Client: The target is a prolyl-tRNA synthetase associated domain-containing protein from Porphyromonas.

Target sequence: MDKQAIYDYLQERHIDYQLTEHAAAHSMTTLSELGLPHPEAMAKNIFVRDDRHERFYLITLRGDKRVKLNKFKRLYGTRTLTFASEEELERILGLKAGSVSPLGLLHDPTHQVELYLDSEYAAEGALIGIHPCDNTATLCLPVRSLVELLRAEGKGIHFVDAAQLW

Starting minibinder: DENELEFTLFNPITNSSRPIRVEKDDLEAIERVLRKYKENPDLELFVSSSDDDDDFYEEAVSALLGD

Predicted structure:
């Protein structure tokens, strides 16, 4: 899906979102100048796979959080993890390099990817800032809406405590 | 390869990553990766190994960075 297809998909489901269209940001300074309505809600998205290319994990954290993959490995009992390749990103999530987003799970019909979402996003009324699979726009929407959308599409979602992963 | 480390320089602003493989005993290559990481405050550094020494290398890298 391109970004317009994402907008159409959300509108068809009556999901409210705030949209900011912008030039691609390549630095924190440029990002901070975009005038995003909720910059504190921006997520980072880390797409990793095991050493056998069999299991895939999308780790979505609030932007100020960090993760160590060996701690994720121990906590969830995974094999050794590394970042998925550009080929895997395009094949599995339909995303180009640099456009990783939880909305890419809509392109995973076999449910190969498990979403691990920062537990701070589980707070009542929480918002999340993510790209619509394109880094020239940013959506801000209720986390509840995103979770309900993905669960309705059959996607597995886990909440994680980022403090246990660093 | 059990004799290699894989570093990933991740940019959370663009959601992009760049893998860099180095030999475990190639200290100059390791230092070049760490310098590139420190020179760009937007980057995050990940390290992995094909053996079971991941914790050792995570701690060693943290020490070299002064964390």

Consultant: All structures and binding changes here are computed predictions, not laboratory measurements.

Client: The first candidate is Ile13Leu/Glu44Ala. The binder's Ile13 touches target Ala25 through Met28 and Leu31, while its Glu44 forms salt bridges with target Lys44 and Arg66.

Consultant: The pair is predicted to destabilize the complex severely. The pose shifts, leucine misses target Ala25 and Leu31, and alanine cannot form salt bridges. Either edit could be responsible.

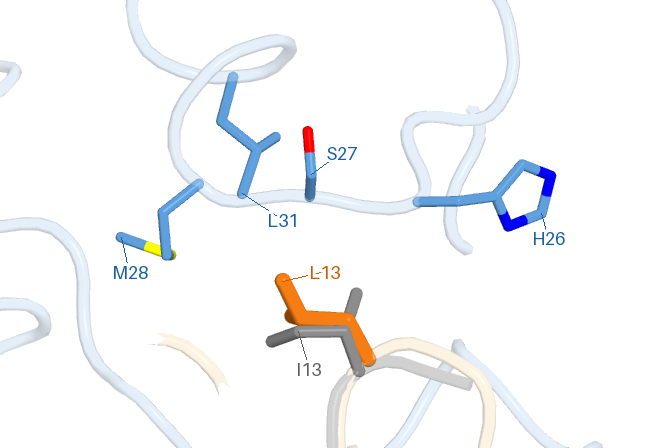
Ile13Leu near target His26, Ser27, Met28 and Leu31, old binder overlaid on the new pose; close-ups show old side chains gray, new ones orange and target residues blue. Here and below, any dashes link polar atoms that lie close in one sampled model; the text goes by what most predictions agree on, which may be fewer bonds.

Client: What about Glu44Ile alone, replacing that same salt-bridging glutamate?

Consultant: Predicted affinity falls. The binder shifts, and isoleucine meets target Ile46, Val67 and Phe83. These hydrophobic contacts apparently cannot make up for the lost charge pairing.

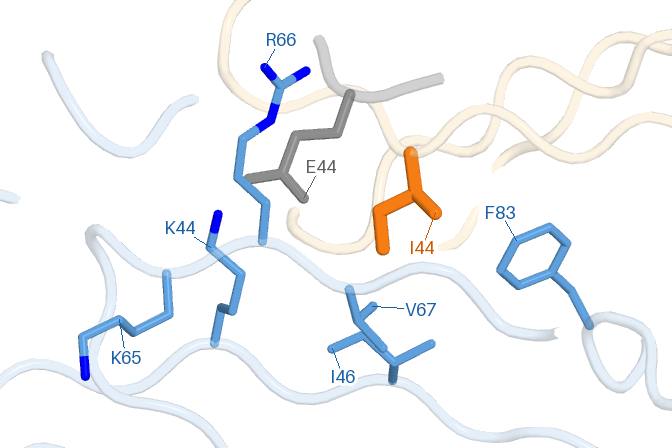
Glu44Ile with target Lys44, Ile46, Arg66, Val67 and Phe83.

Client: And Ser62Val? This serine, in the binder's second helix, only grazes target Lys68.

Consultant: The predicted effect is neutral. Valine finds no lasting partner, suggesting a peripheral position.

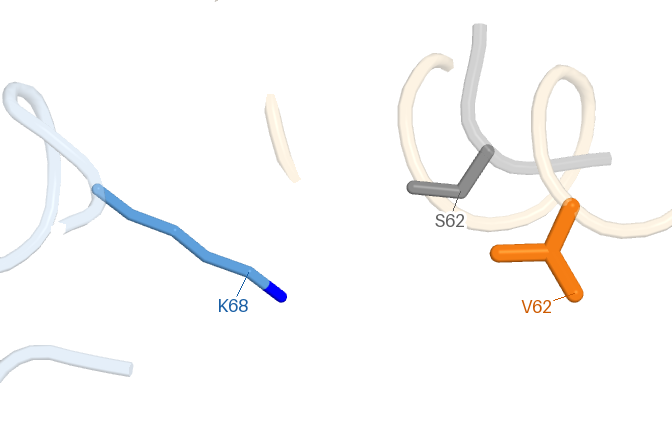
Ser62Val with target Lys68.

Client: Ser49Gly changes a third-strand residue that just brushes target Thr80.

Consultant: Affinity is expected to hold steady. Glycine lies loosely near target Asn70, Lys73 and Thr80, so the serine side chain probably contributes little.

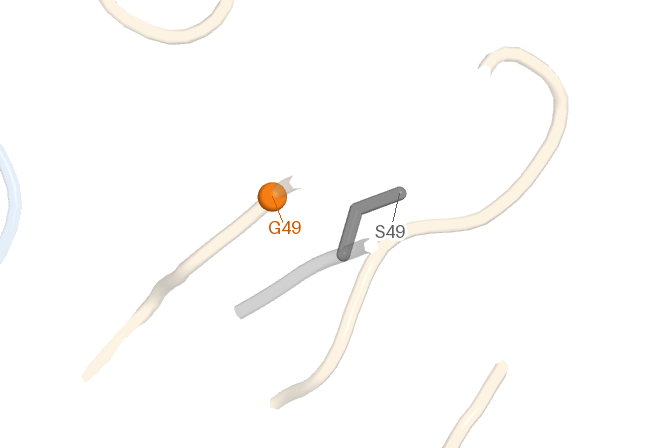
Ser49Gly, with no target residue close enough to draw.

Client: How does Pro12Asp fare? The loop proline rests against target Lys44.

Consultant: It is predicted to bind worse. Aspartate gains a salt bridge to that lysine, while binder Asp42 loses a contact with target Met28. Proline's rigidity may be worth more to this loop than an extra charge pair.

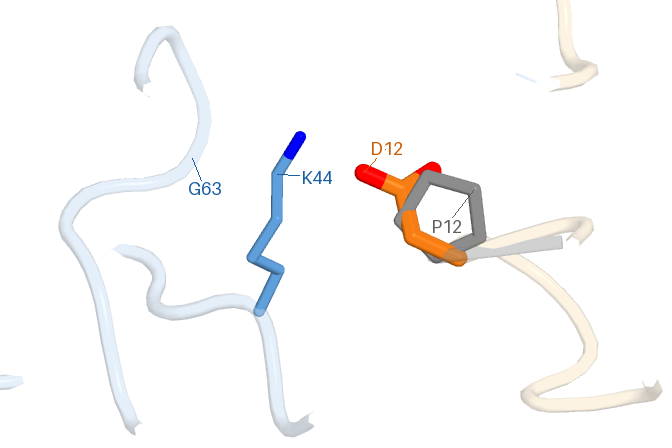
Pro12Asp with target Lys44 and Gly63.

Client: Next is Asn15Glu/Phe46Tyr. Binder Asn15 touches target Gly98 and Val100, with a backbone hydrogen bond to Gly98. Binder Phe46 lies against target Val67, Leu69 and Phe83.

Consultant: This is expected to enhance affinity, and it becomes the incumbent. Glutamate hydrogen-bonds to the backbone of target Gly98, Ser99 and Val100, while tyrosine keeps the ring's contacts and adds target Ile46. A carboxylate suits a loop offering backbone NH groups, though the two edits' shares are unresolved.

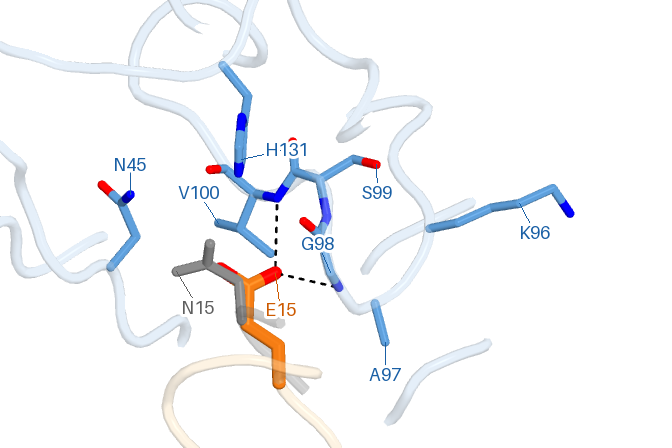
Asn15Glu with target Lys96 through Val100, Asn45 and His131.

Client: Consider Glu58Asp/Glu59Asp in the second helix. Binder Glu58 touches target Lys68 and hydrogen-bonds to the backbone of target Asn70; binder Glu59 pairs with target Lys68 and Lys71.

Consultant: Predicted affinity stays about level. The binder's Asp58 still reaches both partners, but its Asp59 loses the salt bridges. Perhaps those are too exposed to water to be worth much.

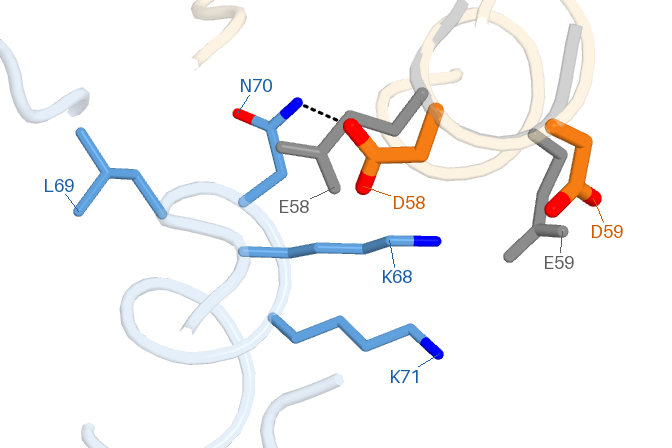
Glu58Asp/Glu59Asp with target Lys68, Leu69, Asn70 and Lys71.

Client: What of Ser17Ile/Glu58Asp? Binder Ser17, on the second strand, scarcely reaches target Phe83, and Glu58 again starts against target Lys68 and Asn70.

Consultant: The pair is predicted to stabilize the complex, and both edits carry forward. Isoleucine settles against target Phe83, aspartate hydrogen-bonds to target Asn70, and binder Val47 gains a backbone bond to that asparagine. Better burial of the aromatic ring is plausible, but neither edit is isolated.

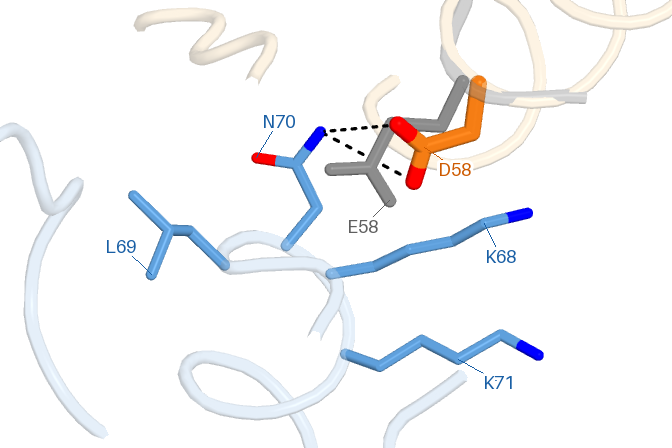
Glu58Asp with target Lys68, Leu69, Asn70 and Lys71.

Client: In Thr8Ser/Asp55Trp, the binder's threonine contacts target Phe83 and its aspartate pairs with target Arg74.

Consultant: No real change in affinity is predicted. Serine keeps the Phe83 contact and tryptophan hardly meets Arg74. Binder Asp58 takes over the salt bridge, which may cushion the loss.

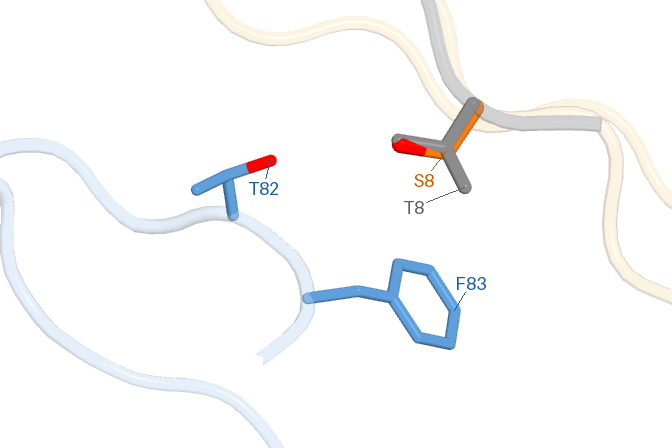
Thr8Ser with target Thr82 and Phe83.

Client: Does Ala63Ser matter? That helix alanine has no consistent target contact.

Consultant: The predicted effect is negligible. Serine makes none either, as expected away from the interface.

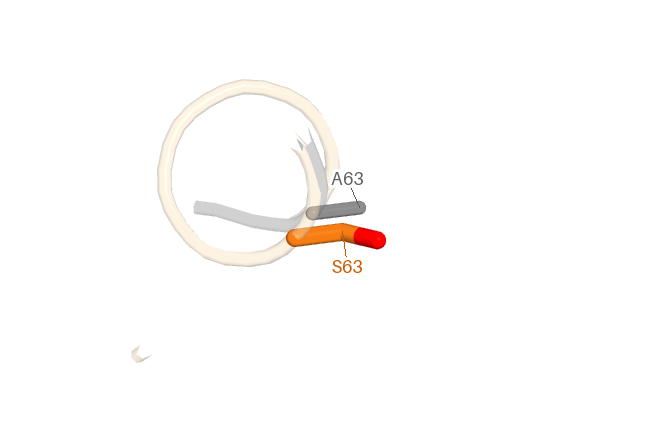
Ala63Ser, with no target residue within drawing range.

Client: Take Ile13Val/Tyr46Phe. Binder Ile13 lines target Ala25 through Met28, and binder Tyr46 sits among target Ile46, Val67, Leu69 and Phe83.

Consultant: It is predicted to bind about as well as the incumbent, which stays. Both replacements keep those contacts. The tyrosine hydroxyl looks dispensable, hinting that binder Glu15 supplied the earlier gain.

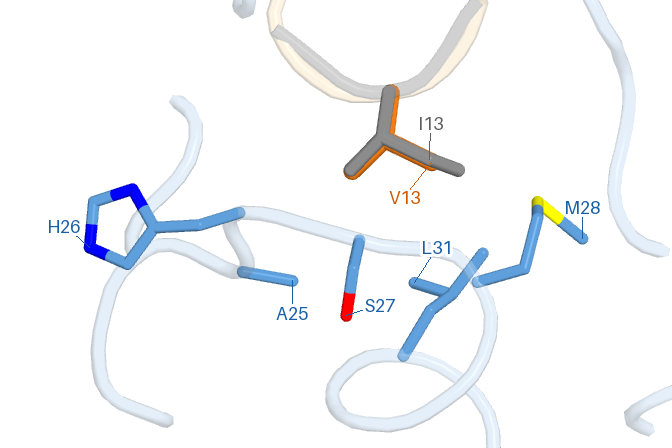
Ile13Val with target Ala25 through Met28 and Leu31.

Client: And Glu6Lys/Leu45Met? Binder Glu6 touches and hydrogen-bonds to target Thr82, while the backbone of binder Leu45 bonds to target Arg66.

Consultant: The predicted effect is negative. Both hydrogen bonds survive, but packing against target Thr82 goes, as do bonds from binder Val47 and Ser48 to target Asn70 and Leu81. The third strand may sit less well, though I cannot say which edit does that.

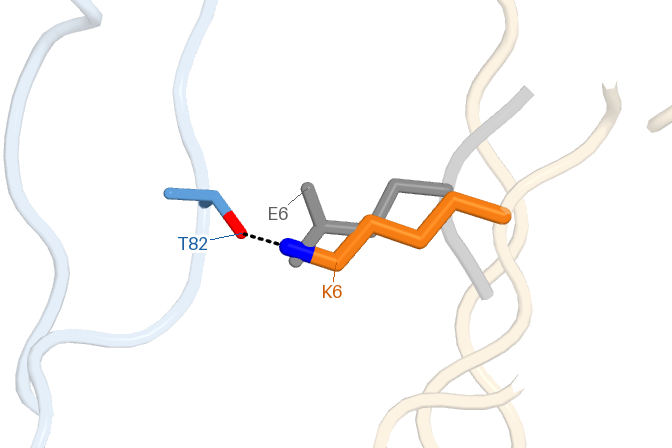
Glu6Lys with target Thr82.

Client: What happens with Phe10Gln/Leu45Glu? The first-strand phenylalanine leans on target Phe83, and the leucine makes that backbone bond to target Arg66.

Consultant: Predicted affinity falls sharply, and no reliable binding arrangement emerges, so there are no new contacts to interpret. Making two hydrophobic residues polar could disrupt the interface, the binder's fold or both.

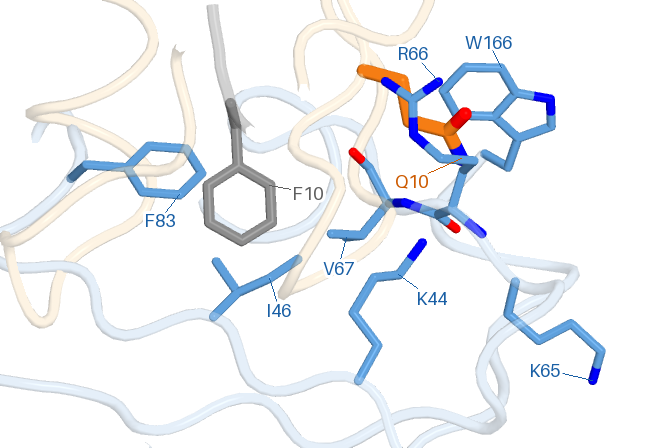
Phe10Gln, overlaid on the earlier design's pose, with target Lys44, Ile46, Val67 and Phe83.

Client: Then Glu15Lys/Ile17Ala. Binder Glu15 bonds to the backbone of target Gly98 through Val100, and binder Ile17 contacts target Phe83.

Consultant: These edits are expected to reduce affinity. Lysine gains a hydrogen bond to target His131 but loses the three to the loop, and binder Thr14 loses its backbone bond to target Gly98. Alanine still meets Phe83, with less surface to offer. Lysine's inability to accept hydrogen bonds is a likely factor, but both edits may contribute.

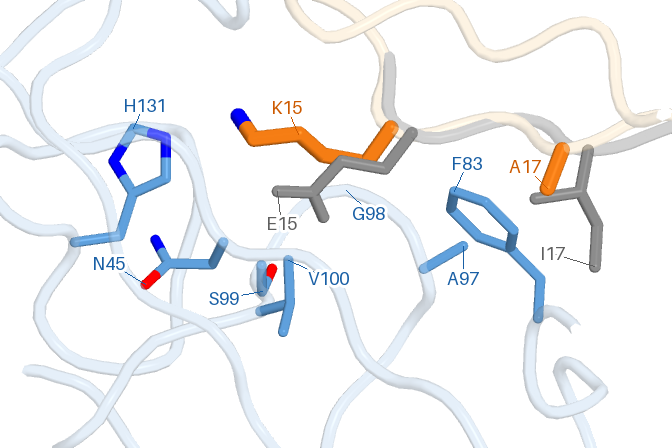
Glu15Lys/Ile17Ala with target Phe83, Ala97 through Val100 and His131.

Client: How about Phe10Trp, enlarging the binder ring beside target Phe83?

Consultant: Predicted affinity is essentially unchanged. Tryptophan also reaches target Lys44, Asn45 and Ile46, but binder Pro12 and Glu44 lose packing against that lysine. The larger ring seems to trade one contact for another.

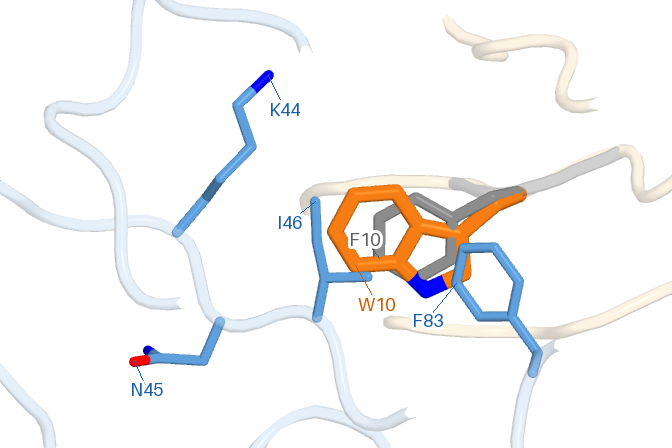
Phe10Trp with target Lys44, Asn45, Ile46 and Phe83.

Client: Asp54Gly removes a second-helix side chain that touches target Asn70 and forms a salt bridge with target Lys73.

Consultant: Predicted affinity rises, making this the incumbent. Glycine's backbone hydrogen-bonds to target Asn70, and binder Phe10 gains contacts with target Lys44 and Ile46. Removing the side chain may permit a closer fit that outweighs the salt bridge.

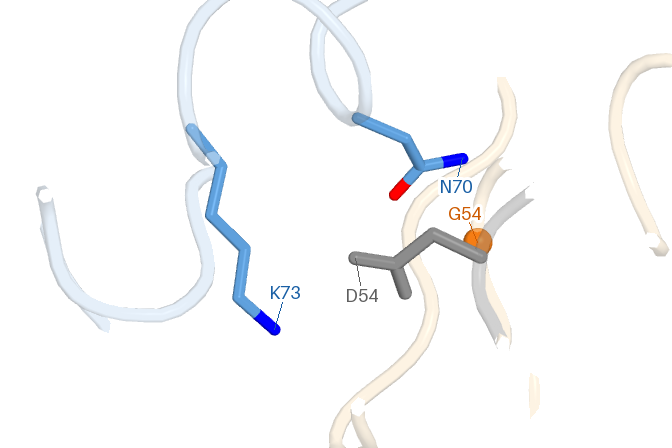
Asp54Gly with target Asn70 and Lys73.

Client: What about Val47Leu/Ser49Val? Both binder residues make backbone bonds to target Asn70, and Ser49 makes another to target Thr80.

Consultant: The complex is predicted to be about as stable. Both keep their Asn70 bonds, and binder Ser50 takes over at Thr80, although binder Gly54 loses its Asn70 bond. Contacts made through the backbone probably leave some freedom in the side chains.

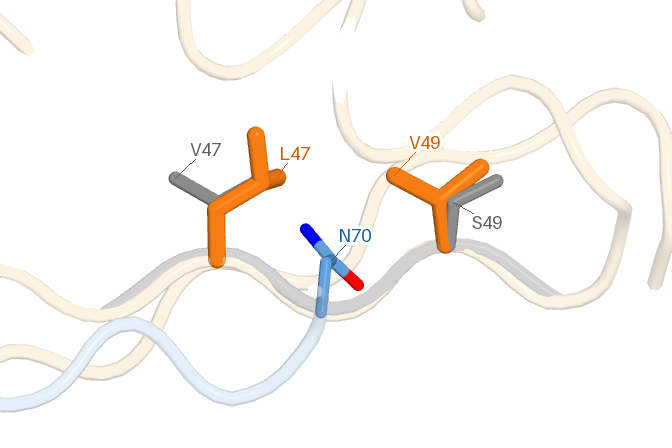
Val47Leu/Ser49Val with target Asn70.

Client: And Ile13Val by itself, where the isoleucine runs along target Ala25 through Met28?

Consultant: The predicted effect is neutral. Valine touches the same four residues, so isoleucine's extra carbon appears unnecessary.

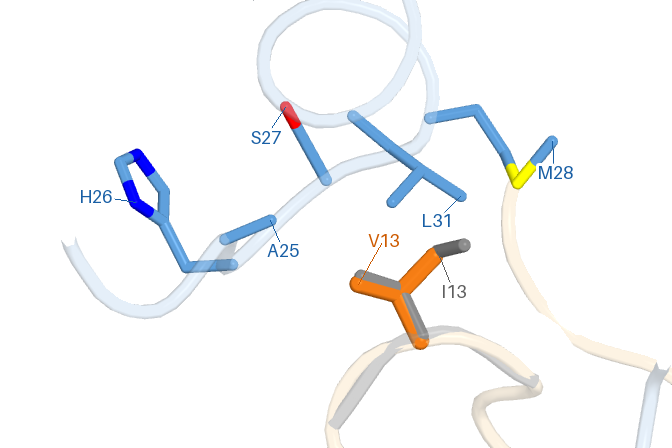
Ile13Val with target Ala25, His26, Ser27, Met28 and Leu31.

Client: Consider Ser49Val/Ser50Lys. Binder Ser49 has its backbone bonds to target Asn70 and Thr80, while the loop residue Ser50 skims target Lys73 and Thr80.

Consultant: This candidate is predicted to bind much worse. The pose shifts, neither new residue holds a target contact, and binder Glu6 leaves target Thr82. Since Ser49Val was tolerated alongside Val47Leu, suspicion falls on the lysine, possibly repelled by target Lys73, though it never appears alone.

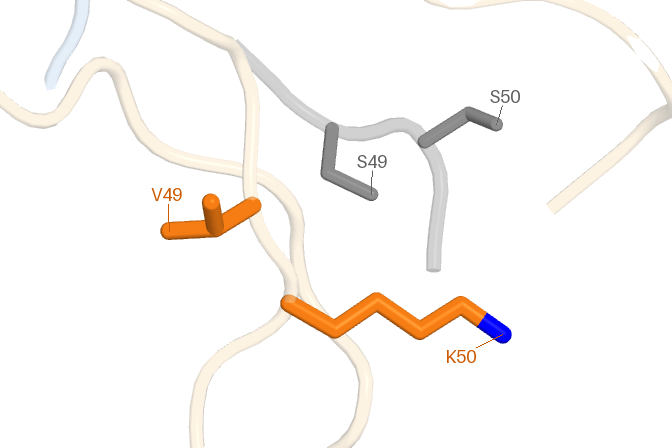
Ser49Val/Ser50Lys, with the old binder overlaid on the new pose and no target residue near enough to draw.

Client: Which design comes out best?

Consultant: The incumbent carrying Asn15Glu/Ser17Ile/Phe46Tyr/Asp54Gly/Glu58Asp. It is predicted to bind far better than the starting design, with a confidently modelled interface.

Final sequence: DENELEFTLFNPITESIRPIRVEKDDLEAIERVLRKYKENPDLELYVSSSDDDGDFYDEAVSALLGD

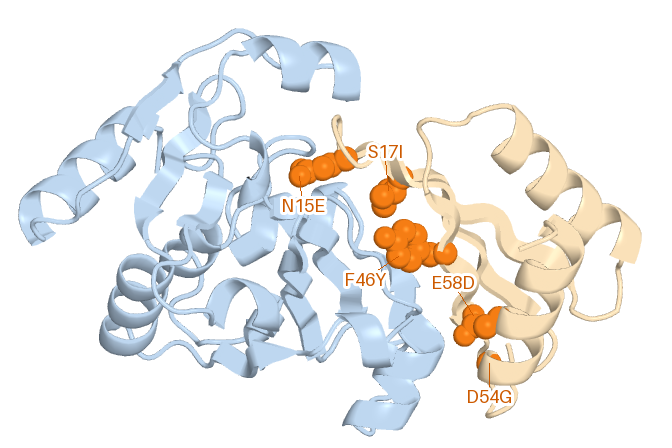
The final complex, target pale blue and binder pale orange, with side chains that differ from the start as orange spheres.

Client: So what does this target want from a binder?

Consultant: The predictions favor hydrophobic cover for target Phe83 and its neighbors: aromatic rings at binder positions 10 and 46, and probably isoleucine at 17. They favor glutamate at binder position 15 for the backbone of target Gly98 through Val100, and another at 44 for target Lys44 and Arg66. The binder's loop does well with proline at 12 and isoleucine or valine at 13.

They also favor backbone hydrogen bonds from the binder's third strand to target Arg66, Asn70 and Thr80, with glycine at 54 bonding to target Asn70 too. Binder positions 62 and 63 seem to matter little.

They disfavor aspartate at binder position 12 and losing the acid at 44. Less certainly, because the edits come in pairs, avoid lysine at 6, 15 or 50, and polar replacements at 10 and 45. An added salt bridge is no guarantee of higher predicted affinity here.